The starting design is a 79-residue minibinder modelled with three helices against an odorant-binding protein from mealybugs (Pseudococcidae). No experimental measurements are involved: structures and effects on binding are all computed predictions.

Target sequence: MLALVAFLFVASCYAAPQEMGSHVYEAEGDCFDAFPSITRDYLEGLKKVKKLPENPTRDFKCFITCVGKKIEAMSANGEFDFDTLKEITVLITGGEATHDDAHKMVSNCFDVEHDDDCEKAWKYIECKIEELKPYKFSKGFCPTCHE

Starting binder: NDDDDSNEAQAALALIALLAGGTFVVLFLRRELRKIRERRRELKESGELDEEAEAEVEEEERQVMQQAQAYFAMFVNPN

Folding the sequences together gives this model.
């Protein structure tokens, strides 16, 4: 009886918003394992200074690629997925980029060329940071969180 | 100038936050959008995709994006 009740509570938490928090950290676990020089503490440090590395290591570029493949922004063959990159653009601009704006931004960066997936992913990031500069992020990342 | 540097800093923060743990938010967004697109395809195949149904699909997509933005914002600033 106690084990069944405990199972029902865990199942409810797993199906509720708590599922989001736990899965966030698990989804990238394989990438952190594959590139151990890229730690959660290292990324938290970058967040604090709000700067991408000026001279990224190959491990950093390959970590980006690992994440990109996990979210299917890049295929196993290193091909970008236009619609996924567009949806990410609307997401990370907090809706300041419309769907039309996001289409243009992705189009401007989509055709970066490199034979190496890790270098290609980094080229996309460099292009993307330039495309994001006009946005003020004045309403943060969720303008409708307050209704 | 300083205003441009502030915009660039926020852009970098968004990209770093995506890398630091935004993957599940993107997967949630993509999963929910696939559900909506499948329903749109069903309406189209049954001849029920009129202008009003298209507007409802667009509103559902907008609501899913707002949900994803709420999750992402919590992730960028977890406090």
């Amino acid at each position: 009886m106690l084990a069944l009740v405990a199972f029902l509570f865990v199942a409810s938490c797993y199906a509720a918003p708590q599922e989001m928090g736990s899965h966030v950290y698990e989804a990238e676990g394989d990438c952190f394992d594959a590139f151990p020089s890229i730690t959660r503490d290292y990324l938290e440090g970058l967040k604090k200074v709000k700067k991408l590395p000026e001279n990224p290591t190959r491990d950093f570029k390959c970590f980006i690629t690992c994440v990109g493949k996990k979210i299917e922004a890049m295929s196993a063959n290193g091909e970008f997925d236009f619609d996924t990159l567009k949806e990410i653009t609307v997401l990370i601009t907090g809706g300041e980029a419309t769907h039309d704006d996001a289409h243009k931004m992705v189009s401007n960066c989509f055709d970066v060329e490199h034979d190496d997936d890790c270098e290609k992913a980094w080229k996309y990031i460099e292009c993307k940071i330039e495309e994001l500069k006009p946005y003020k992020f004045s309403k943060g990342f969720c303008p409708t969180c307050h209704e | 100038n300083d205003d441009d540097d502030s915009n660039e800093a926020q852009a970098a923060l968004a990209l770093i936050a995506l890398l630091a743990g935004g993957t599940f938010v993107v997967l949630f967004l993509r999963r929910e959008l696939r559900k909506i697109r499948e329903r749109r395809r069903e309406l189209k195949e049954s001849g029920e995709l009129d202008e009003e149904a298209e507007a409802e699909v667009e509103e559902e997509e907008r609501q899913v994006m707002q949900q994803a933005q709420a999750y992402f914002a919590m992730f960028v600033n977890p406090n």

Edits always concern the binder, while three-letter names denote target residues unless marked otherwise. The binder's first helix lies against Leu43, Leu46, Ile129 and Leu132, its second against Ile71, Glu87 and Ile88, and its third against Leu91 and Phe141. This design is the first baseline, and each mutant is built from and compared with the baseline of the moment.

What happens on changing asparagine 7 to isoleucine, threonine 23 to phenylalanine and alanine 70 to methionine? The asparagine hydrogen-bonds to the Lys133 backbone, the threonine meets Glu28, Val67 and Ile71, and the alanine grazes Cys142 and Cys145. The mutant is predicted to weaken binding. The ring adds Ala27, but the hydrogen bond goes and the methionine finds no steady partner. Phenylalanine may be too bulky here.

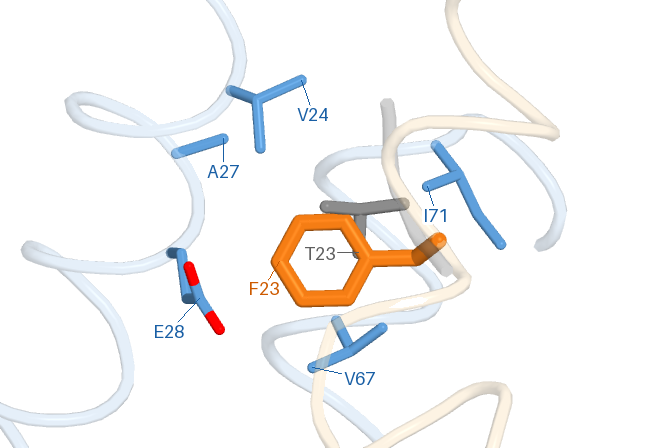
Threonine 23 to phenylalanine near Ala27, Glu28, Val67 and Ile71, with the old side chain gray, the new orange and the target blue. These views use one predicted model apiece and draw its polar contacts as dashes; only those that persist from model to model count as bonds in the text.

How about glutamate 8 to lysine, leucine 15 to alanine and alanine 68 to proline? These residues respectively form a salt bridge with Lys133, pack against Ile129 and Leu132, and brush Leu91. The edits are predicted to be severely damaging, and no reliable pose emerges. Charge repulsion, lost hydrophobic packing and a proline-disrupted helix could each contribute.

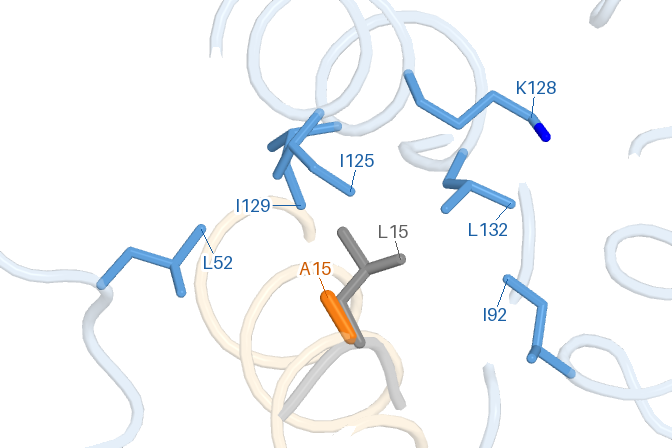
Leucine 15 to alanine near Ile125, Ile129 and Leu132.

What follows from alanine 9 to aspartate, alanine 20 to arginine and valine 26 to glutamine? The alanines touch Lys50 and Leu43, and the valine Ile71 and Ile88. Binding is predicted to weaken greatly. The aspartate pairs with Lys51 and the arginine with Glu28 and Glu44, but the arginine also approaches the like-charged Arg40, and polar glutamine sits against the two isoleucines. These mismatches may outweigh the new salt bridges.

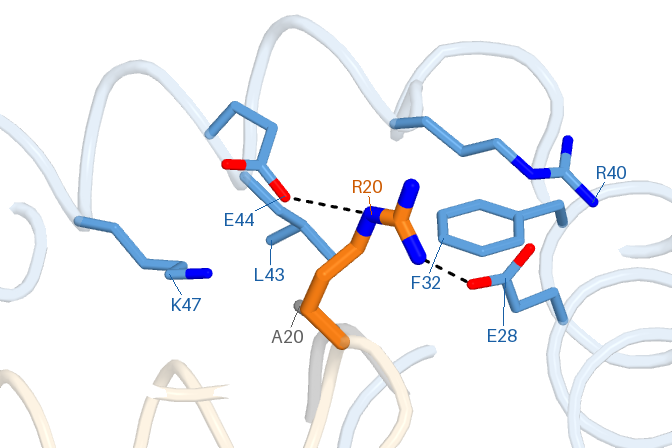
Alanine 20 to arginine among Glu28, Arg40, Leu43 and Glu44.

Consider alanine 9 to glutamine, alanine 11 to tryptophan and arginine 30 to tryptophan: what results? Position 9 touches Lys50, position 11 touches Leu132 and Phe137, and the arginine bonds with Glu72 and Thr84. The mutant is predicted to impair binding sharply, with no dependable placement. Crowding at position 11 and loss of the arginine's polar bonds are plausible causes.

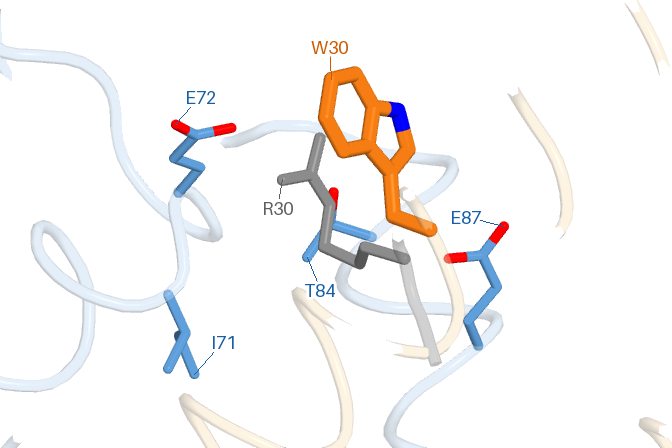
Arginine 30 to tryptophan, overlaid on the baseline pose near Glu72 and Thr84.

What of threonine 23 to isoleucine, beside Glu28, Val67 and Ile71, with methionine 65 to tyrosine, beside Val90 and Leu91? The pair is predicted to be tolerated, leaving binding about the same, and is not kept. Isoleucine adds Ala27 and Lys70, while tyrosine trades Leu91 for His99. Position 23 apparently can do without its hydroxyl.

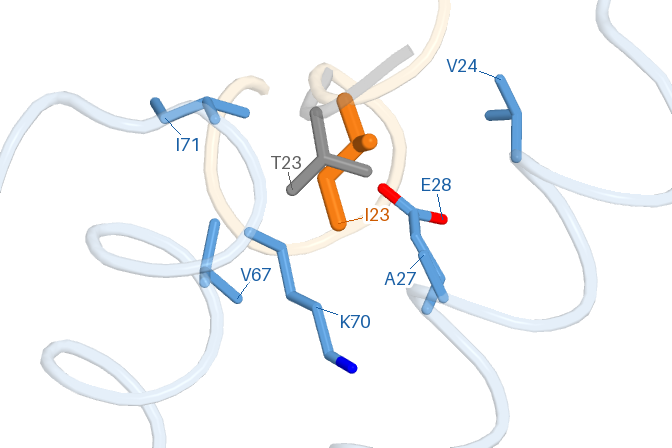
Threonine 23 to isoleucine near Glu28, Val67, Lys70 and Ile71.

How does the binder fare with asparagine 7 to proline, phenylalanine 24 to glutamine and glutamine 69 to isoleucine? The originals contact, in turn, the Lys133 backbone; Met20 and Val24; and Leu91, Gly94 and Cys142. This mutant is predicted to strengthen binding and becomes the baseline. Proline rests on Lys133, glutamine keeps only Val24, and isoleucine exchanges Cys142 for Phe141. Isoleucine plausibly suits that hydrophobic patch, and proline can favor the start of a helix, though neither is tested alone.

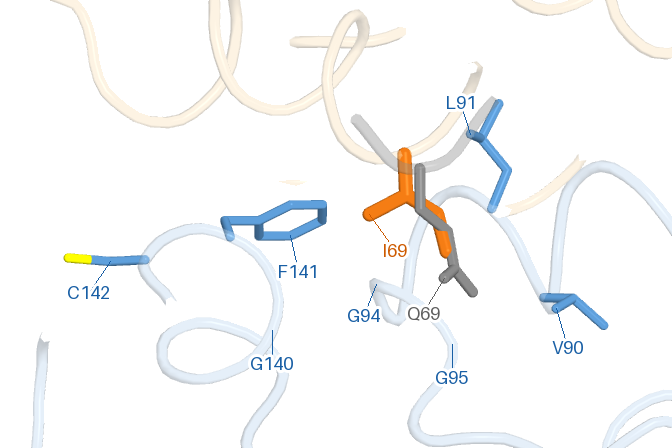
Glutamine 69 to isoleucine near Leu91, Gly94, Phe141 and Cys142.

What comes of aspartate 2 to proline and aspartate 3 to leucine, two loop residues without steady target contacts? Together they are predicted to improve binding, and both join the baseline. Proline remains unengaged, but leucine reaches Cys145 and the binder's Asp5 settles against Lys50. A hydrophobic contact may help anchor this tail.

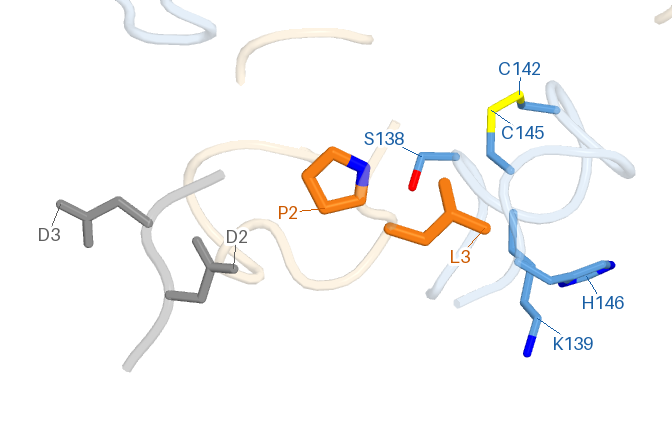
Aspartate 3 to leucine and aspartate 2 to proline near Cys142, Cys145 and His146, with the old binder overlaid on the new pose.

What about leucine 3 to valine, glutamate 8 to aspartate and alanine 68 to phenylalanine? The old residues touch Cys145, Lys133 and, faintly, Leu91. Weaker binding is predicted. Aspartate forms a salt bridge with Lys133 and phenylalanine finds Met20, but valine misses Cys145 and the binder's Asp5 loses its salt bridge with Lys50, suggesting a loosened tail.

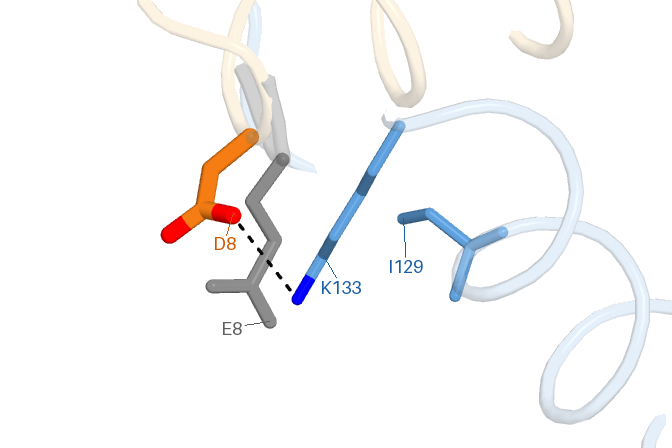
Glutamate 8 to aspartate near Ile129 and Lys133.

What if leucine 3 to aspartate, glutamine 24 to phenylalanine and isoleucine 69 to glutamine restore three starting residues? The outgoing ones touch Cys145, Val24 and the Leu91–Phe141 patch. The reversal is predicted to impair binding. Phenylalanine regains Met20 and glutamine bonds to the Val90 backbone, but positions 3 and 69 release Cys145 and Phe141, probably the costlier changes.

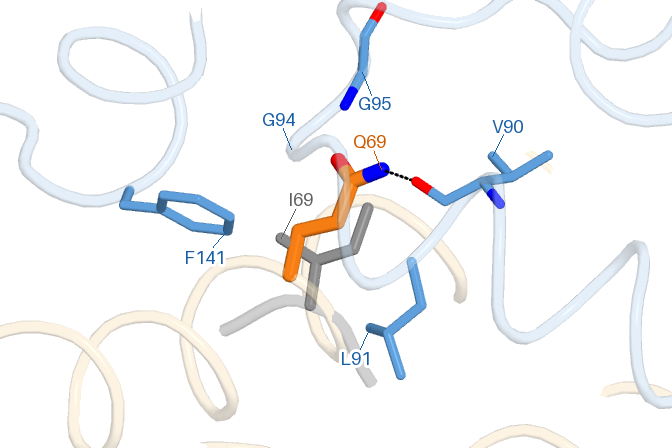
Isoleucine 69 to glutamine near Val90, Leu91 and Phe141.

What is the effect of alanine 12 to leucine, alanine 20 to valine and valine 26 to isoleucine? Their current partners are Lys51, Leu43, and Ile71 with Ile88. The enlargements are predicted to be damaging. Each gains neighbors, including Leu52, Glu44 and Leu91 respectively, yet the binder's Ala11 leaves Ile129 and its Asp5 leaves Lys50. Extra bulk may shift the first helix.

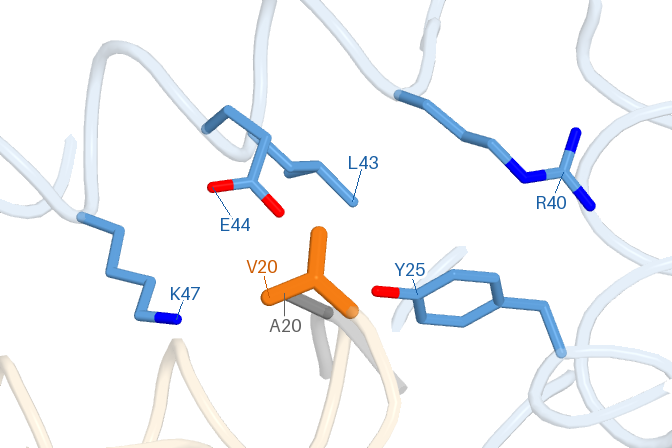
Alanine 20 to valine near Leu43 and Glu44.

Where do leucine 3 to glutamate and phenylalanine 72 to methionine lead? The leucine touches Cys145, and the ring lies against Leu91, Ile92 and Phe141. This pair is predicted to weaken binding. Glutamate has no steady partner and methionine loses Ile92, so thinner hydrophobic packing at either site could be responsible.

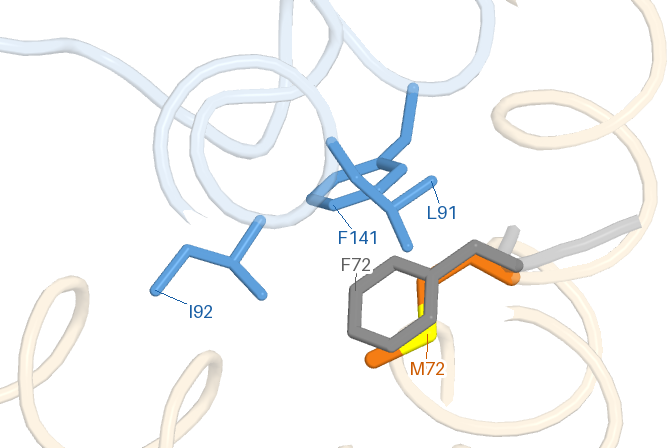
Phenylalanine 72 to methionine near Leu91, Ile92 and Phe141.

And leucine 3 to glutamine, alanine 20 to serine and phenylalanine 72 to leucine, at the contacts with Cys145, Leu43 and the Leu91–Phe141 patch? Binding is predicted to be impaired. Serine and the new leucine keep their predecessors' partners, but glutamine lets go of Cys145. The tail may explain this, although matching partners need not mean an equally snug fit.

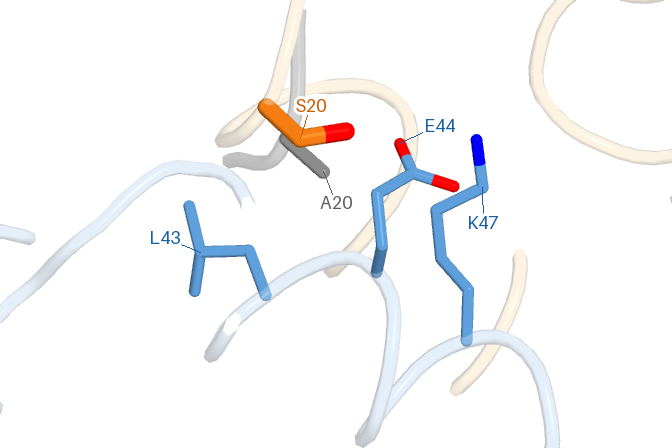
Alanine 20 to serine near Leu43, Glu44 and Lys47.

How do phenylalanine 28 to tryptophan, isoleucine 69 to asparagine and tyrosine 71 to histidine turn out? Both original rings touch Met20, and the isoleucine meets Leu91, Gly94 and Phe141. The mutant is predicted to be damaging. The new rings retain Met20, and tryptophan adds Ala16, but asparagine keeps only Gly94. That lost hydrophobic contact seems the likeliest cause.

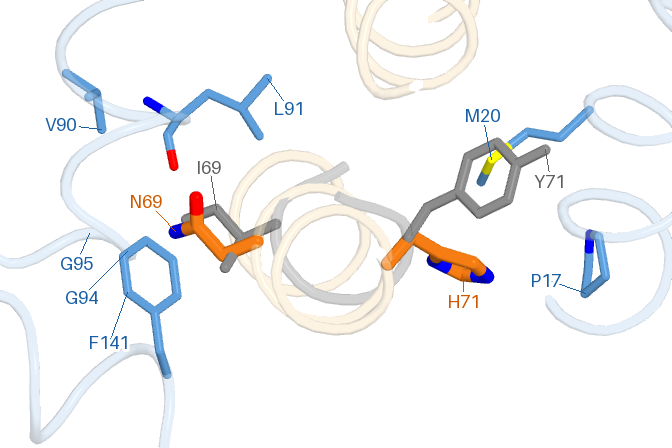
Isoleucine 69 to asparagine and tyrosine 71 to histidine, with Met20, Leu91, Gly94 and Phe141.

What results from asparagine 1 to tyrosine and alanine 12 to valine? The asparagine skims Cys145 and the alanine rests on Lys51. The edits are predicted to weaken binding. Tyrosine makes no lasting contact, and valine adds Lys50 and Leu52. As with leucine at position 12, the binder's Ala11 loses Ile129, hinting that space is tight.

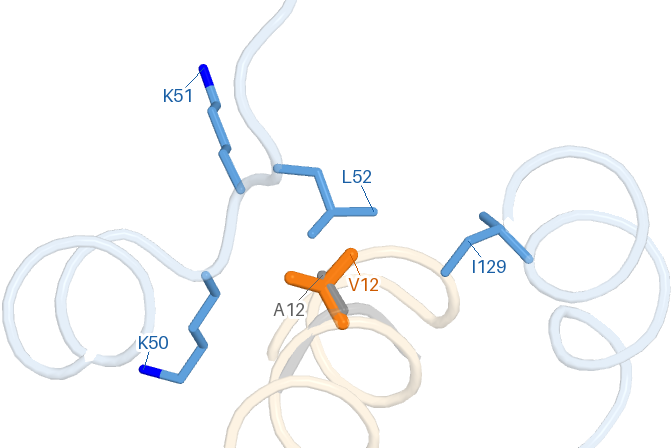
Alanine 12 to valine near Lys50, Lys51 and Leu52.

What happens with leucine 3 to valine, isoleucine 16 to glutamine and valine 25 to arginine? The originals touch, in order, Cys145; Leu46, Lys47, Lys51 and Leu52; and Leu91. A large loss of binding is predicted, and the pose becomes uncertain. Valine at position 3 accompanied a milder loss earlier, so suspicion falls on the polar and charged groups facing target leucines.

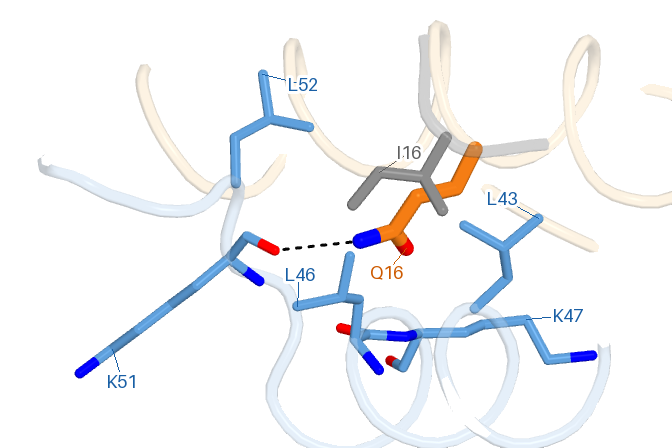
Isoleucine 16 to glutamine near Leu46, Lys47, Lys51 and Leu52.

What about glycine 21 to isoleucine, threonine 23 to valine and arginine 37 to leucine? The glycine backbone and the threonine hydrogen-bond to Glu28, and the arginine forms a salt bridge with Glu87. These edits are predicted to be highly damaging, leaving no trustworthy pose. Since isoleucine was tolerated at position 23, a strained turn without glycine or the missing salt bridge is more likely to blame.

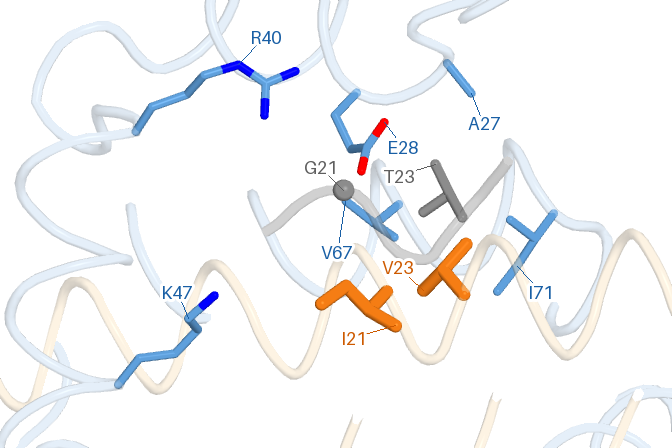
Threonine 23 to valine and glycine 21 to isoleucine, overlaid on the baseline pose near Glu28, Val67 and Ile71.

How do glutamate 32 to aspartate and isoleucine 69 to valine fare? The glutamate has no steady target partner, while the isoleucine meets Leu91, Gly94 and Phe141. Shortening both is predicted to impair binding. Aspartate stays unengaged and valine keeps the same neighbors, so their contacts do not explain the result.

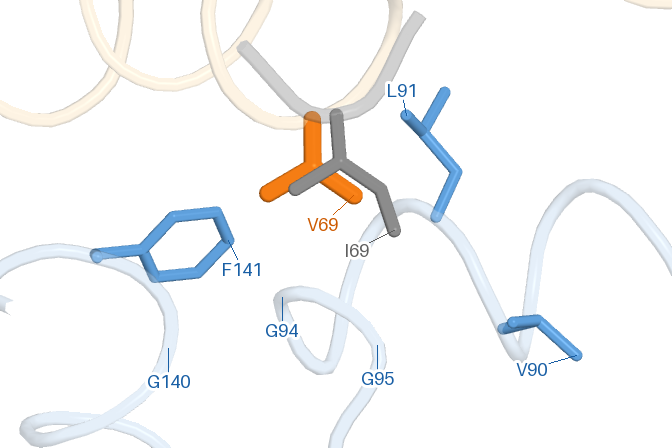
Isoleucine 69 to valine near Leu91, Gly94 and Phe141.

The best design carries aspartate 2 to proline, aspartate 3 to leucine, asparagine 7 to proline, phenylalanine 24 to glutamine and glutamine 69 to isoleucine. It is predicted to bind better than the start, with a confidently modelled interface.

Final binder: NPLDDSPEAQAALALIALLAGGTQVVLFLRRELRKIRERRRELKESGELDEEAEAEVEEEERQVMQQAIAYFAMFVNPN

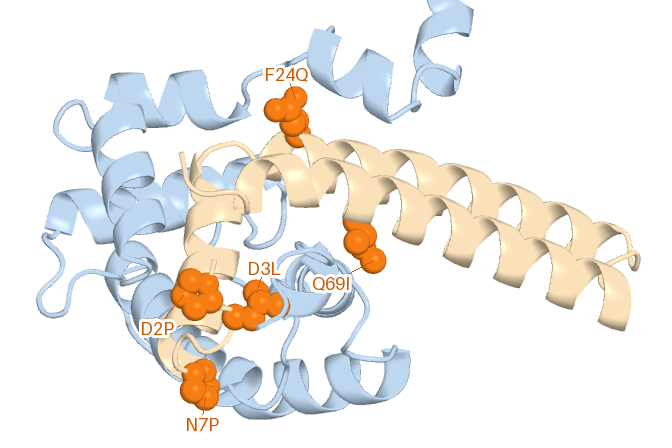
The final complex, with the target pale blue, the binder pale orange and the changed side chains as orange spheres.

Because every mutant combines edits, the lessons for single positions are inferences. The predictions favor a hydrophobic core: on the binder, Leu15 and Ile16 facing the target's Ile129, Leu132, Leu46 and Leu52; Val25 and Val26 facing its Leu91, Ile71 and Ile88; and Ile69 and Phe72 facing its Leu91 and Phe141. They also favor leucine at binder position 3 to reach Cys145, small alanines at 11, 12 and 20, glycine at the turn at 21, threonine or isoleucine at 23, and arginines at 30 and 37 to pair with Glu72 and Glu87. They disfavor polar or charged groups against the hydrophobic patches, added bulk at the alanine sites and proline within the third helix. Extra contacts or salt bridges alone are no assurance of stronger predicted binding.